# Substitutions in a minibinder against a NUDIX hydrolase-like protein

The target was a NUDIX hydrolase-like protein from Pseudomonadota, possibly a single domain of it. Its binding site combined a charged helix, a strand bearing aromatic and acidic side chains, and neighbouring loops.

Target sequence: MNIWRPRQNIEVKALGLVWRDGLLLASEICRDDGTVDGVRPLGGRVEFGETWCDALVREFREELGVVVEVVGTPMVLENIYMHQGMVGHEVAFVCDVTFPADAYVSEGPIEYFEDNGDKCLARWYDVAQLDCGALELYPTGLKTQLRERSQST

Starting binder, 94 residues: SEEELREELRRIIEEFAREAGMEEKLEEVMSFVDEMPPSQQKVLLEGLRELRELGVDPAEVMEALSGAKTPPHQVRNIMKLLRRLKKEQAERRQ

Modelled complex:
């Protein structure tokens, strides 16, 4: 059994926003009992010696077998959270990415595996339906940032 | 070219199959490769080359390739195997 707890340091994350027909690709985040807490865009930890952009490309290659293109300027979110009684702290670069034009990505659930061997399940979500009491969109504040971005035109 | 990419994939997969004694699985594995778009074929080829450089057990490669339910799943299986071996190599250096 792989029990995850936040590291006791400040982590840097890179998260990619992939859009299809207005839907966002996001993976389930589960509590220890297996119930779904919320969803988060795909990505992962920026490793020592790695830029956030390179980390994002690496994560999608490793998780989905797809080489993405990073588009535009990232949003930066500071996320201090509680998980299973422990405080986690991260700074996330969140940026749009695009798949190659020929890439196949299922309309249904996509199973993939993280570094620790945990199975993850990604689906396409309507962001308007997130943070409405059923499924949370992580990191906290992302939905607000996405809405403000779309209103700045 | 796309033809060169597919031929390189066939060659490296055939080598793994031969080394693992699993040649009977070759055509099944190649049917998924042939359905795969070139962008993902490139990822698969690069992943297989990296696995070769890391000294992977050929049987593990053939099991990862033949155990997939779809062509994209086949690529992800190889990437999962590659990530595991890179992690093990890093741990041995420590």
């Amino acid at each position: 059994m792989n029990i995850w707890r936040p590291r006791q340091n400040i982590e840097v994350k890179a998260l990619g926003l992939v859009w299809r027909d207005g839907l966002l690709l996001a993976s389930e985040i589960c509590r220890d009992d297996g119930t779904v807490d919320g969803v988060r865009p795909l990505g992962g930890r920026v490793e020592f010696g790695e830029t956030w952009c390179d980390a994002l490309v690496r994560e999608f290659r490793e998780e989905l077998g797809v080489v993405v293109e990073v588009v535009g300027t990232p949003m930066v979110l500071e996320n201090i959270y509680m998980h299973q009684g422990m405080v986690g702290h991260e700074v996330a670069f969140v940026c749009d990415v695009t798949f190659p034009a020929d890439a196949y990505v299922s309309e249904g659930p996509i199973e993939y595996f993280e570094d620790n061997g945990d199975k993850c399940l990604a689906r396409w979500y309507d962001v308007a339906q997130l943070d409405c009491g059923a499924l949370e969109l992580y990191p906290t504040g992302l939905k607000t940032q996405l809405r403000e971005r779309s209103q700045s035109t | 070219s796309e033809e060169e990419l597919r031929e390189e994939l066939r060659r490296i997969i055939e080598e793994f199959a031969r080394e693992a004694g699993m040649e009977e699985k070759l055509e099944e594995v190649m049917s998924f490769v042939d359905e795969m778009p070139p962008s993902q074929q490139k990822v698969l080829l690069e992943g297989l080359r990296e696995l070769r450089e890391l000294g992977v057990d050929p049987a593990e490669v053939m099991e990862a390739l033949s155990g997939a339910k779809t062509p994209p799943h086949q690529v992800r299986n190889i990437m999962k195997l590659l990530r595991r071996l890179k992690k093990e190599q890093a741990e041995r250096r420590q």

The binder engaged mainly through helices 3 and 5. Its Val43 and Val75 lay against target Gly65, its Glu50 paired with target Arg61, and its Arg83 bridged target Glu62 and Asp115. All structures and binding outcomes here were computed, and none was measured experimentally. Each round altered the current lead, the best design up to that point.

## Round 1: p.Gln40Tyr + p.Lys87Leu

The substitutions p.Gln40Tyr + p.Lys87Leu were predicted to impair binding. Binder Gln40, in helix 3, and Lys87, in helix 5, had hydrogen-bonded to the target backbone at Tyr104 and Asp115, respectively. Leucine's side chain cannot make such a bond and tyrosine has a different reach, but the variant could not be placed reliably enough to show which mattered.

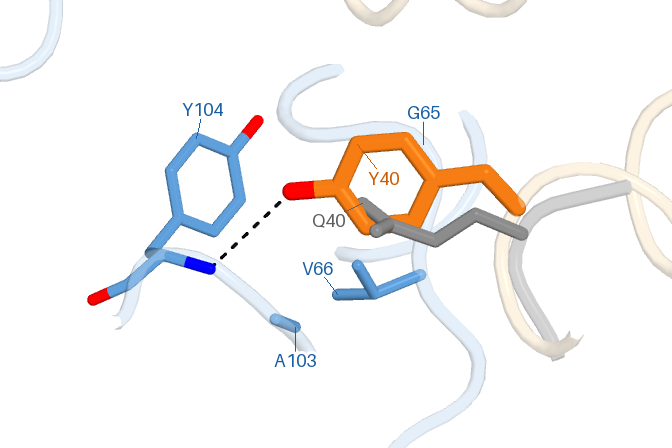
Binder p.Gln40Tyr, with the old side chain gray, the new one orange, and target Gly65, Val66, Ala103 and Tyr104 blue. In every panel, a dashed line is a polar contact in that particular model; only those that persist from model to model count as bonds in the text.

## Round 2: p.Glu46Asp + p.Arg83Ile

Predicted affinity decreased sharply with p.Glu46Asp + p.Arg83Ile. Binder Glu46, in helix 3, had only grazed target Arg61, whereas Arg83, in helix 5, had made two salt bridges and a hydrogen bond to the backbone of target Phe113. Isoleucine can supply none of these, making it the likelier cause.

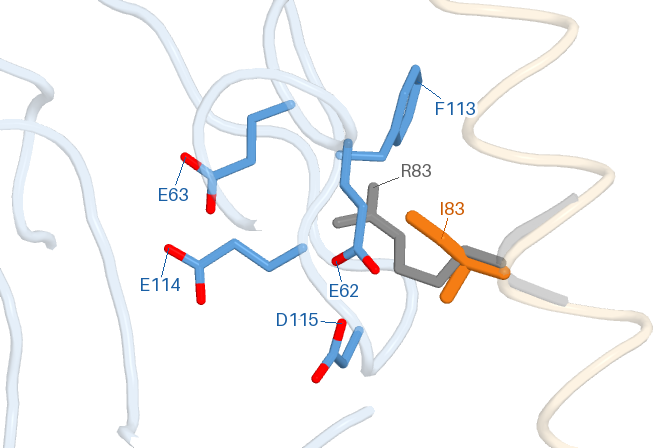
Binder p.Arg83Ile, overlaid on the earlier pose, near target Glu62, Phe113 and Asp115.

## Round 3: p.Pro37Ile + p.Pro38Phe

The variant p.Pro37Ile + p.Pro38Phe came out behind in the prediction. Binder Pro37, in the loop before helix 3, had rested on target Asp102, which binder Pro38 only brushed. Removing both prolines may have loosened this turn, although no dependable binding geometry emerged to show it.

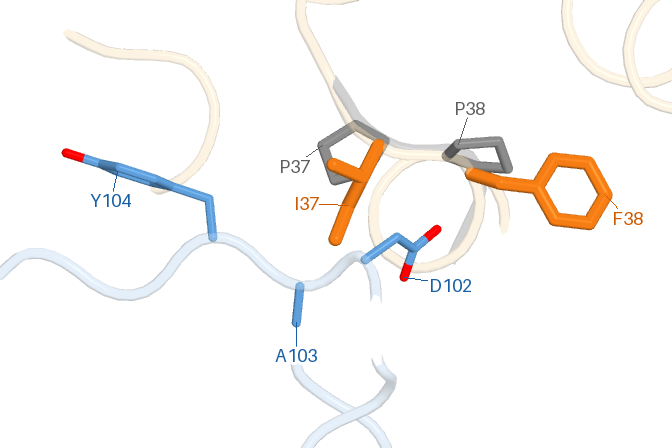
Binder p.Pro37Ile + p.Pro38Phe, overlaid on the earlier pose, beside target Asp102, Ala103 and Tyr104.

## Round 4: p.Pro38Arg + p.Val75Leu

With p.Pro38Arg + p.Val75Leu, the modelled interaction got much weaker. Binder Val75, in helix 5, had sat against target Gly65. Glycine allows a close approach, so the longer leucine may have crowded it, though the lost proline could also have contributed.

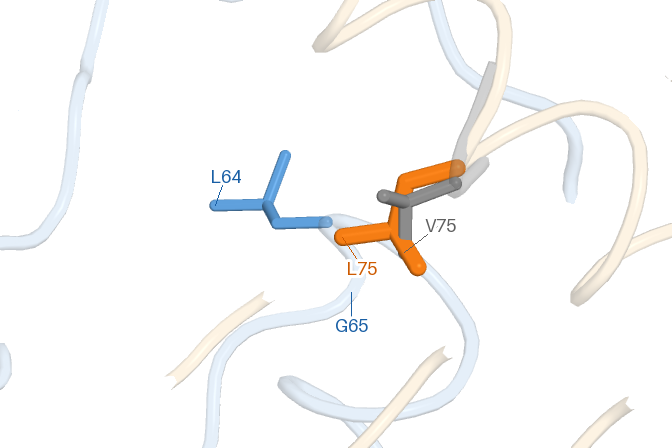
Binder p.Val75Leu, overlaid on the earlier pose, near target Leu64 and Gly65.

## Round 5: p.Pro37Phe + p.Arg83Lys

Predicted affinity increased greatly with p.Pro37Phe + p.Arg83Lys, which became the current lead. Where proline had touched only target Asp102, the broad phenylalanine ring also covered Val66, Ala103 and Tyr104. Binder Lys83 paired with target Glu47 and Glu62, despite lying near the like charge of target Arg58.

The binder also shifted. Its Gln40 now hydrogen-bonded to target Tyr104 and the Leu64 backbone, while its Arg76 left Leu64 and took over the contacts formerly made by Arg83. Neither substitution was tested alone, so they shared the credit.

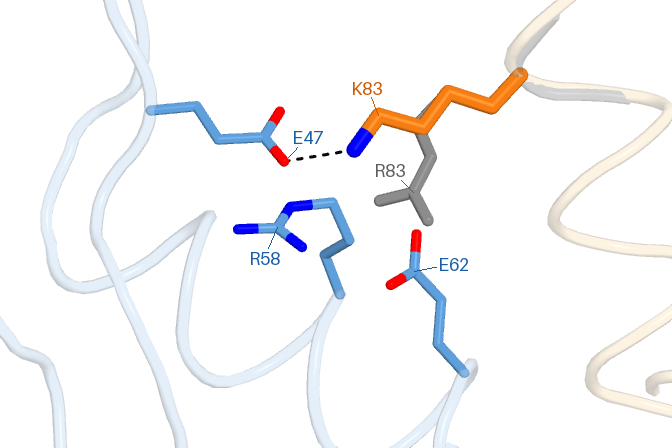
Binder p.Arg83Lys near target Glu47, Arg58 and Glu62, with the old binder overlaid on the new pose.

## Round 6: p.Gln40Ile + p.Val43Ala

The helix 3 pair p.Gln40Ile + p.Val43Ala was expected to reduce affinity severely. Isoleucine lacked the amide behind the two hydrogen bonds of binder Gln40, and alanine offered less surface than valine had presented to target Arg61 and Gly65. Either loss could explain why the variant found no well-defined placement.

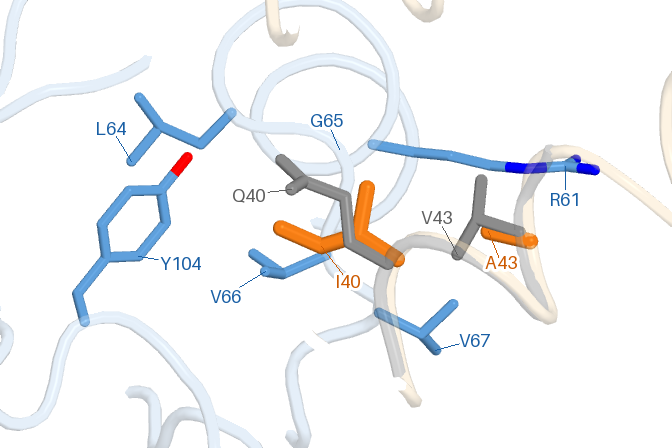
Binder p.Gln40Ile + p.Val43Ala, overlaid on the earlier pose, near target Arg61, Leu64, Gly65 and Tyr104.

## Round 7: p.Phe37Met + p.Lys83Arg

The prediction put p.Phe37Met + p.Lys83Arg far behind the current lead. Methionine kept contact with target Ala103 and Tyr104 but lost Val66 and Asp102, suggesting that a flexible chain covered this loop less well than a ring. Arginine preserved both salt bridges but pressed against target Arg58, possibly adding repulsion.

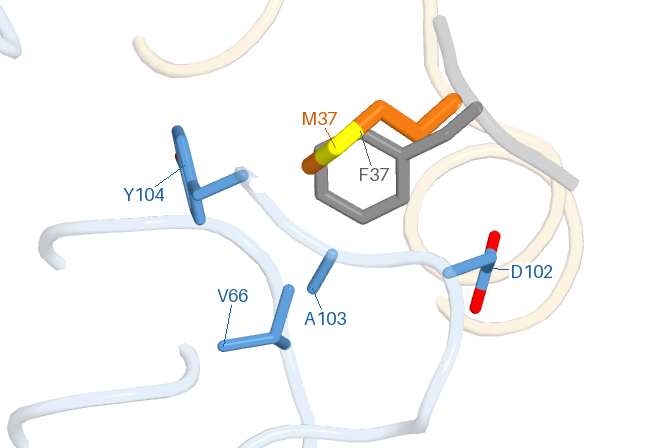
Binder p.Phe37Met beside target Val66, Asp102, Ala103 and Tyr104.

## Round 8: p.Arg76Asn + p.Met79His

Predicted affinity was essentially unchanged by p.Arg76Asn + p.Met79His, and this helix 5 pair was not retained. Asparagine gave up arginine's salt bridges to target Glu62 and Asp115 but hydrogen-bonded to the Glu62 backbone. Histidine, like methionine, lay against target Arg61 and Glu62, and binder Lys80 gained a bond to the target Asp115 backbone. The new hydrogen bonds may have offset the losses.

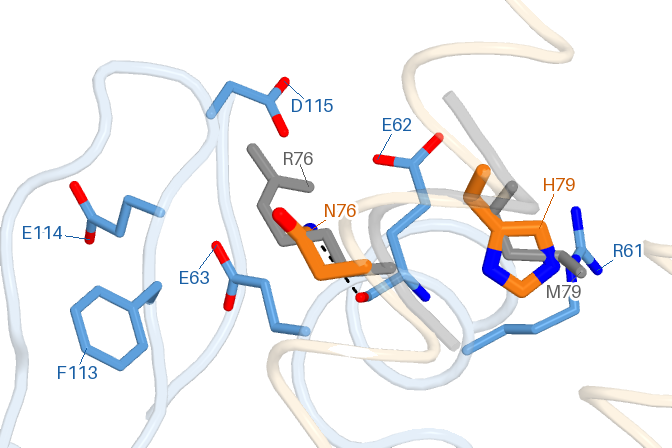
Binder p.Arg76Asn + p.Met79His near target Arg61, Glu62, Phe113 and Asp115.

## Round 9: p.Gln40Leu + p.Met79Lys

Together, p.Gln40Leu + p.Met79Lys were predicted to impair binding substantially. Leucine removed the hydrogen-bonding amide at binder position 40, while lysine introduced a positive charge where methionine had touched target Arg61. Both were plausible penalties, but the variant's orientation was too uncertain to separate them.

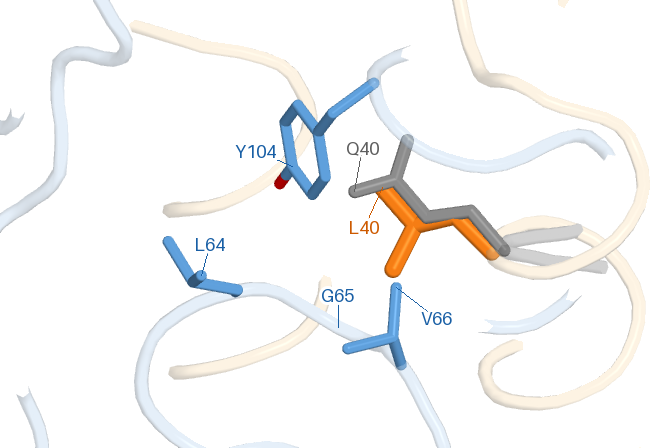
Binder p.Gln40Leu, overlaid on the earlier pose, near target Leu64, Gly65 and Tyr104.

## Round 10: p.Glu46Asp + p.Arg76Val

The modelled interaction became far weaker with p.Glu46Asp + p.Arg76Val. Valine touched target Glu62 and Glu63 but lost arginine's salt bridges and its hold on Phe113 through Asp115. Unlike asparagine earlier, it made no hydrogen bond in return, which may explain the difference. Binder position 46 had no persistent contact in either form, though an indirect effect remained possible.

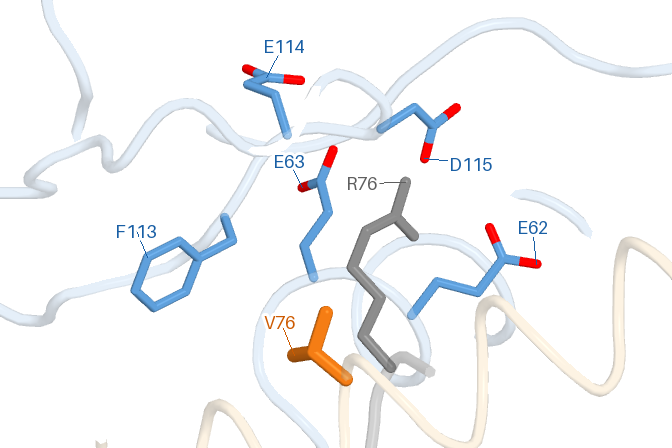
Binder p.Arg76Val near target Glu62, Glu63, Phe113 and Asp115.

## Round 11: p.Val61Ala + p.Met62Ile

The substitutions p.Val61Ala + p.Met62Ile were expected to enhance affinity and were carried forward. Both lay in binder helix 4 and made no consistent target contact before or after, so the interface did not explain the gain.

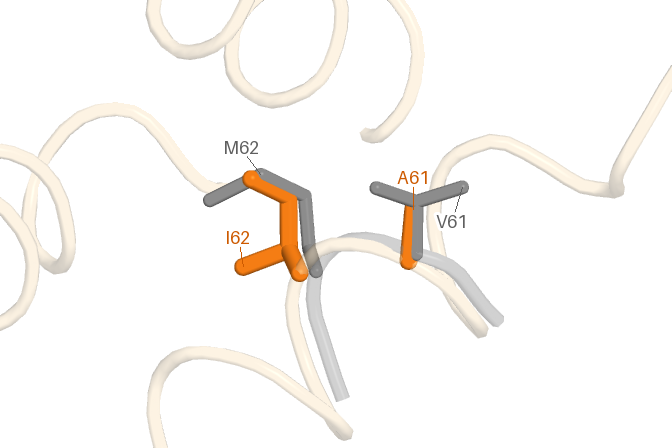
Binder p.Val61Ala + p.Met62Ile, with no target residue close enough to draw.

## Round 12: p.Gln40Val + p.Val75Ile

Predicted affinity fell steeply with p.Gln40Val + p.Val75Ile. Valine could not reproduce glutamine's hydrogen bonds to target Leu64 and Tyr104, and isoleucine added bulk at a position facing target Gly65. As with both earlier aliphatic replacements of binder Gln40, no reliable arrangement emerged, suggesting a need for the amide.

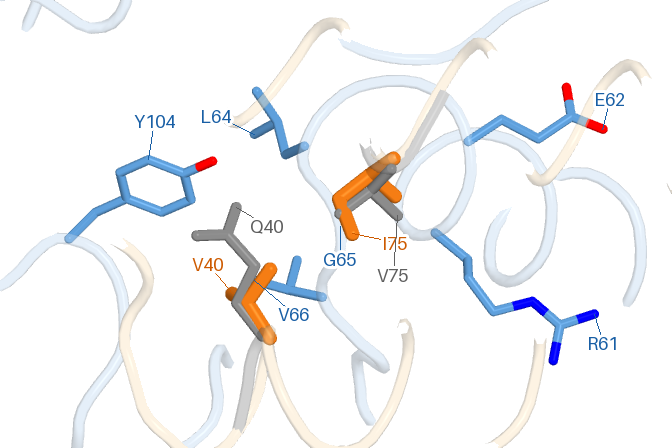
Binder p.Gln40Val + p.Val75Ile, overlaid on the earlier pose, near target Leu64, Gly65 and Tyr104.

## Round 13: p.Phe37Met + p.Gly67Ser

The variant p.Phe37Met + p.Gly67Ser came out far behind in the prediction. Its placement was uncertain, but binder Gly67, in helix 4, had made no lasting target contact. Loss of the ring spanning target Val66 and Asp102 through Tyr104 was therefore the likelier cause, though replacing glycine can also strain a backbone.

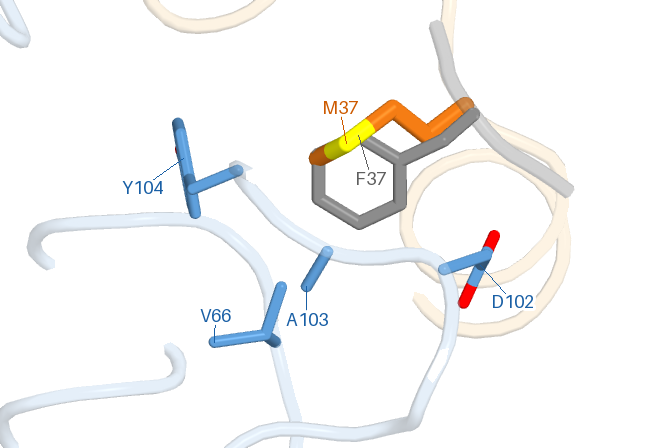
Binder p.Phe37Met with target Val66, Asp102, Ala103 and Tyr104.

## Round 14: p.Pro71Ala + p.Pro72Thr

With p.Pro71Ala + p.Pro72Thr, the modelled interaction got stronger, and both joined the current lead. At the start of binder helix 5, Thr72 kept proline's contact with target Leu64 and added a hydrogen bond to target Tyr104. Binder position 71 stayed off the interface, and binder Val43 lost contact with target Arg61. The new hydroxyl or a less constrained backbone may have helped.

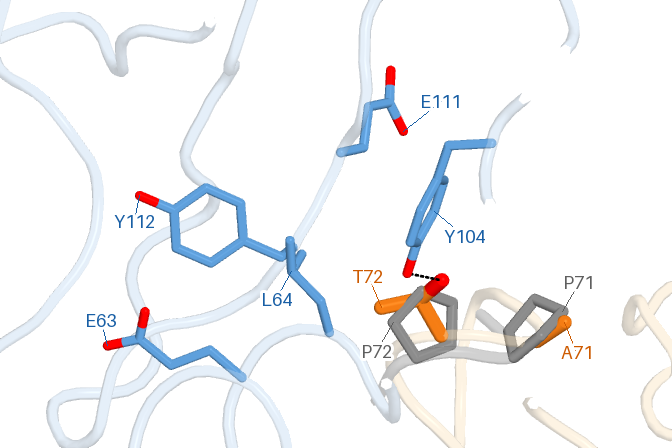
Binder p.Pro71Ala + p.Pro72Thr near target Leu64, Tyr104, Glu111 and Tyr112.

## Round 15: p.Thr70Ser + p.Gln74Met

The pair p.Thr70Ser + p.Gln74Met was predicted to improve binding and was retained. In the binder loop, Thr70 had skimmed target Glu111 and Phe113, and serine skimmed only Phe113. Binder position 74, in helix 5, made no regular contact either way. The benefit was probably indirect: binder Thr72 exchanged its Leu64 contact and Tyr104 hydrogen bond on the target for packing against Tyr112 and a bond to the Glu111 backbone.

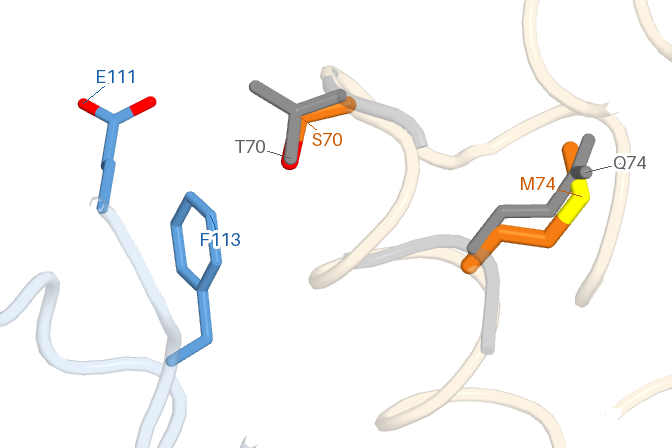
Binder p.Thr70Ser + p.Gln74Met with target Glu111 and Phe113.

## Round 16: p.Val75Gln + p.Lys83Tyr

A large decrease in predicted affinity followed p.Val75Gln + p.Lys83Tyr. Glutamine still lay against target Gly65, but tyrosine lost lysine's salt bridges to target Glu47 and Glu62 and merely grazed Glu47. The missing charge was the most evident explanation, although burying a polar glutamine may also have been costly.

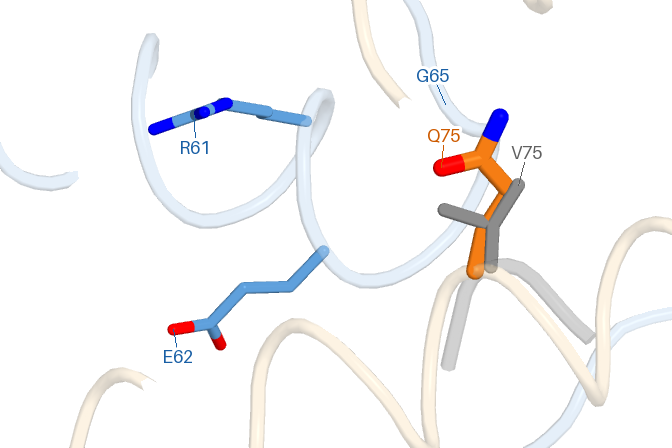
Binder p.Val75Gln near target Arg61, Glu62 and Gly65.

## Round 17: p.Phe37Leu + p.Arg76Glu

The combination p.Phe37Leu + p.Arg76Glu was expected to reduce affinity greatly. Binder Arg76 had by now paired with target Glu62, Glu63 and Asp115, an acidic cluster likely to repel glutamate. Leucine also removed the aromatic ring at binder position 37, and no trustworthy geometry emerged to distinguish the two effects.

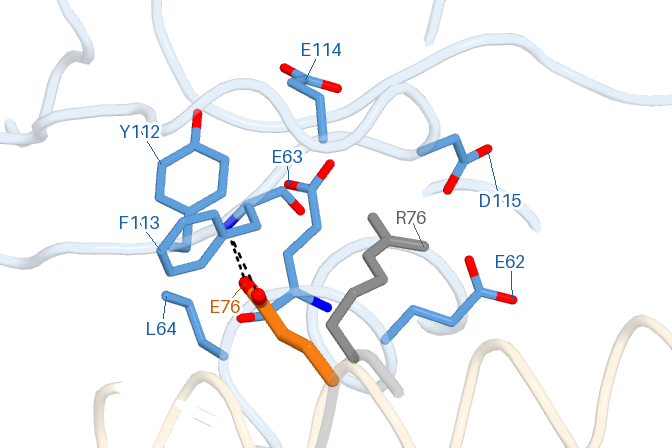
Binder p.Arg76Glu near target Glu62, Glu63, Phe113 and Asp115.

## The resulting design

The best design was the lead from round 15, which came out far ahead of the start in the prediction and had a confidently modelled interface. It carried p.Pro37Phe + p.Val61Ala + p.Met62Ile + p.Thr70Ser + p.Pro71Ala + p.Pro72Thr + p.Gln74Met + p.Arg83Lys.

Final binder: SEEELREELRRIIEEFAREAGMEEKLEEVMSFVDEMFPSQQKVLLEGLRELRELGVDPAEAIEALSGAKSATHMVRNIMKLLKRLKKEQAERRQ

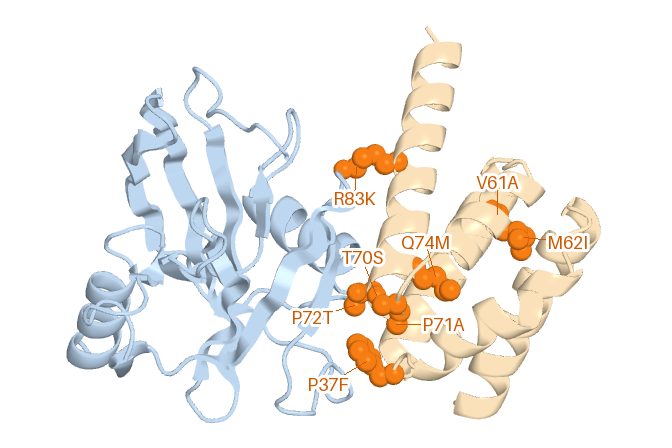
The final complex, with the target pale blue, the binder pale orange, and side chains differing from the start as orange spheres.

## What this target wants from a binder

Because substitutions came in pairs, preferences at single positions remain inferences. The predictions favored phenylalanine at binder position 37, covering target Val66 and Asp102 through Tyr104, and glutamine at binder position 40, hydrogen-bonding to target Leu64 and Tyr104. Compact valines at binder positions 43 and 75 suited target Gly65, while a small hydroxyl-bearing residue at binder position 72 suited the strand around target Glu111.

Against the target's acidic residues, the predictions favored binder Lys83 facing Glu47 and Glu62, and binder Arg76 facing Glu62, Glu63 and Asp115, although the binder tolerated Asn76 together with His79. They argued against aliphatic residues or tyrosine at binder position 40, methionine or leucine at 37, larger side chains at 75, valine or glutamate at 76, lysine at 79, and loss of the positive charge at 83.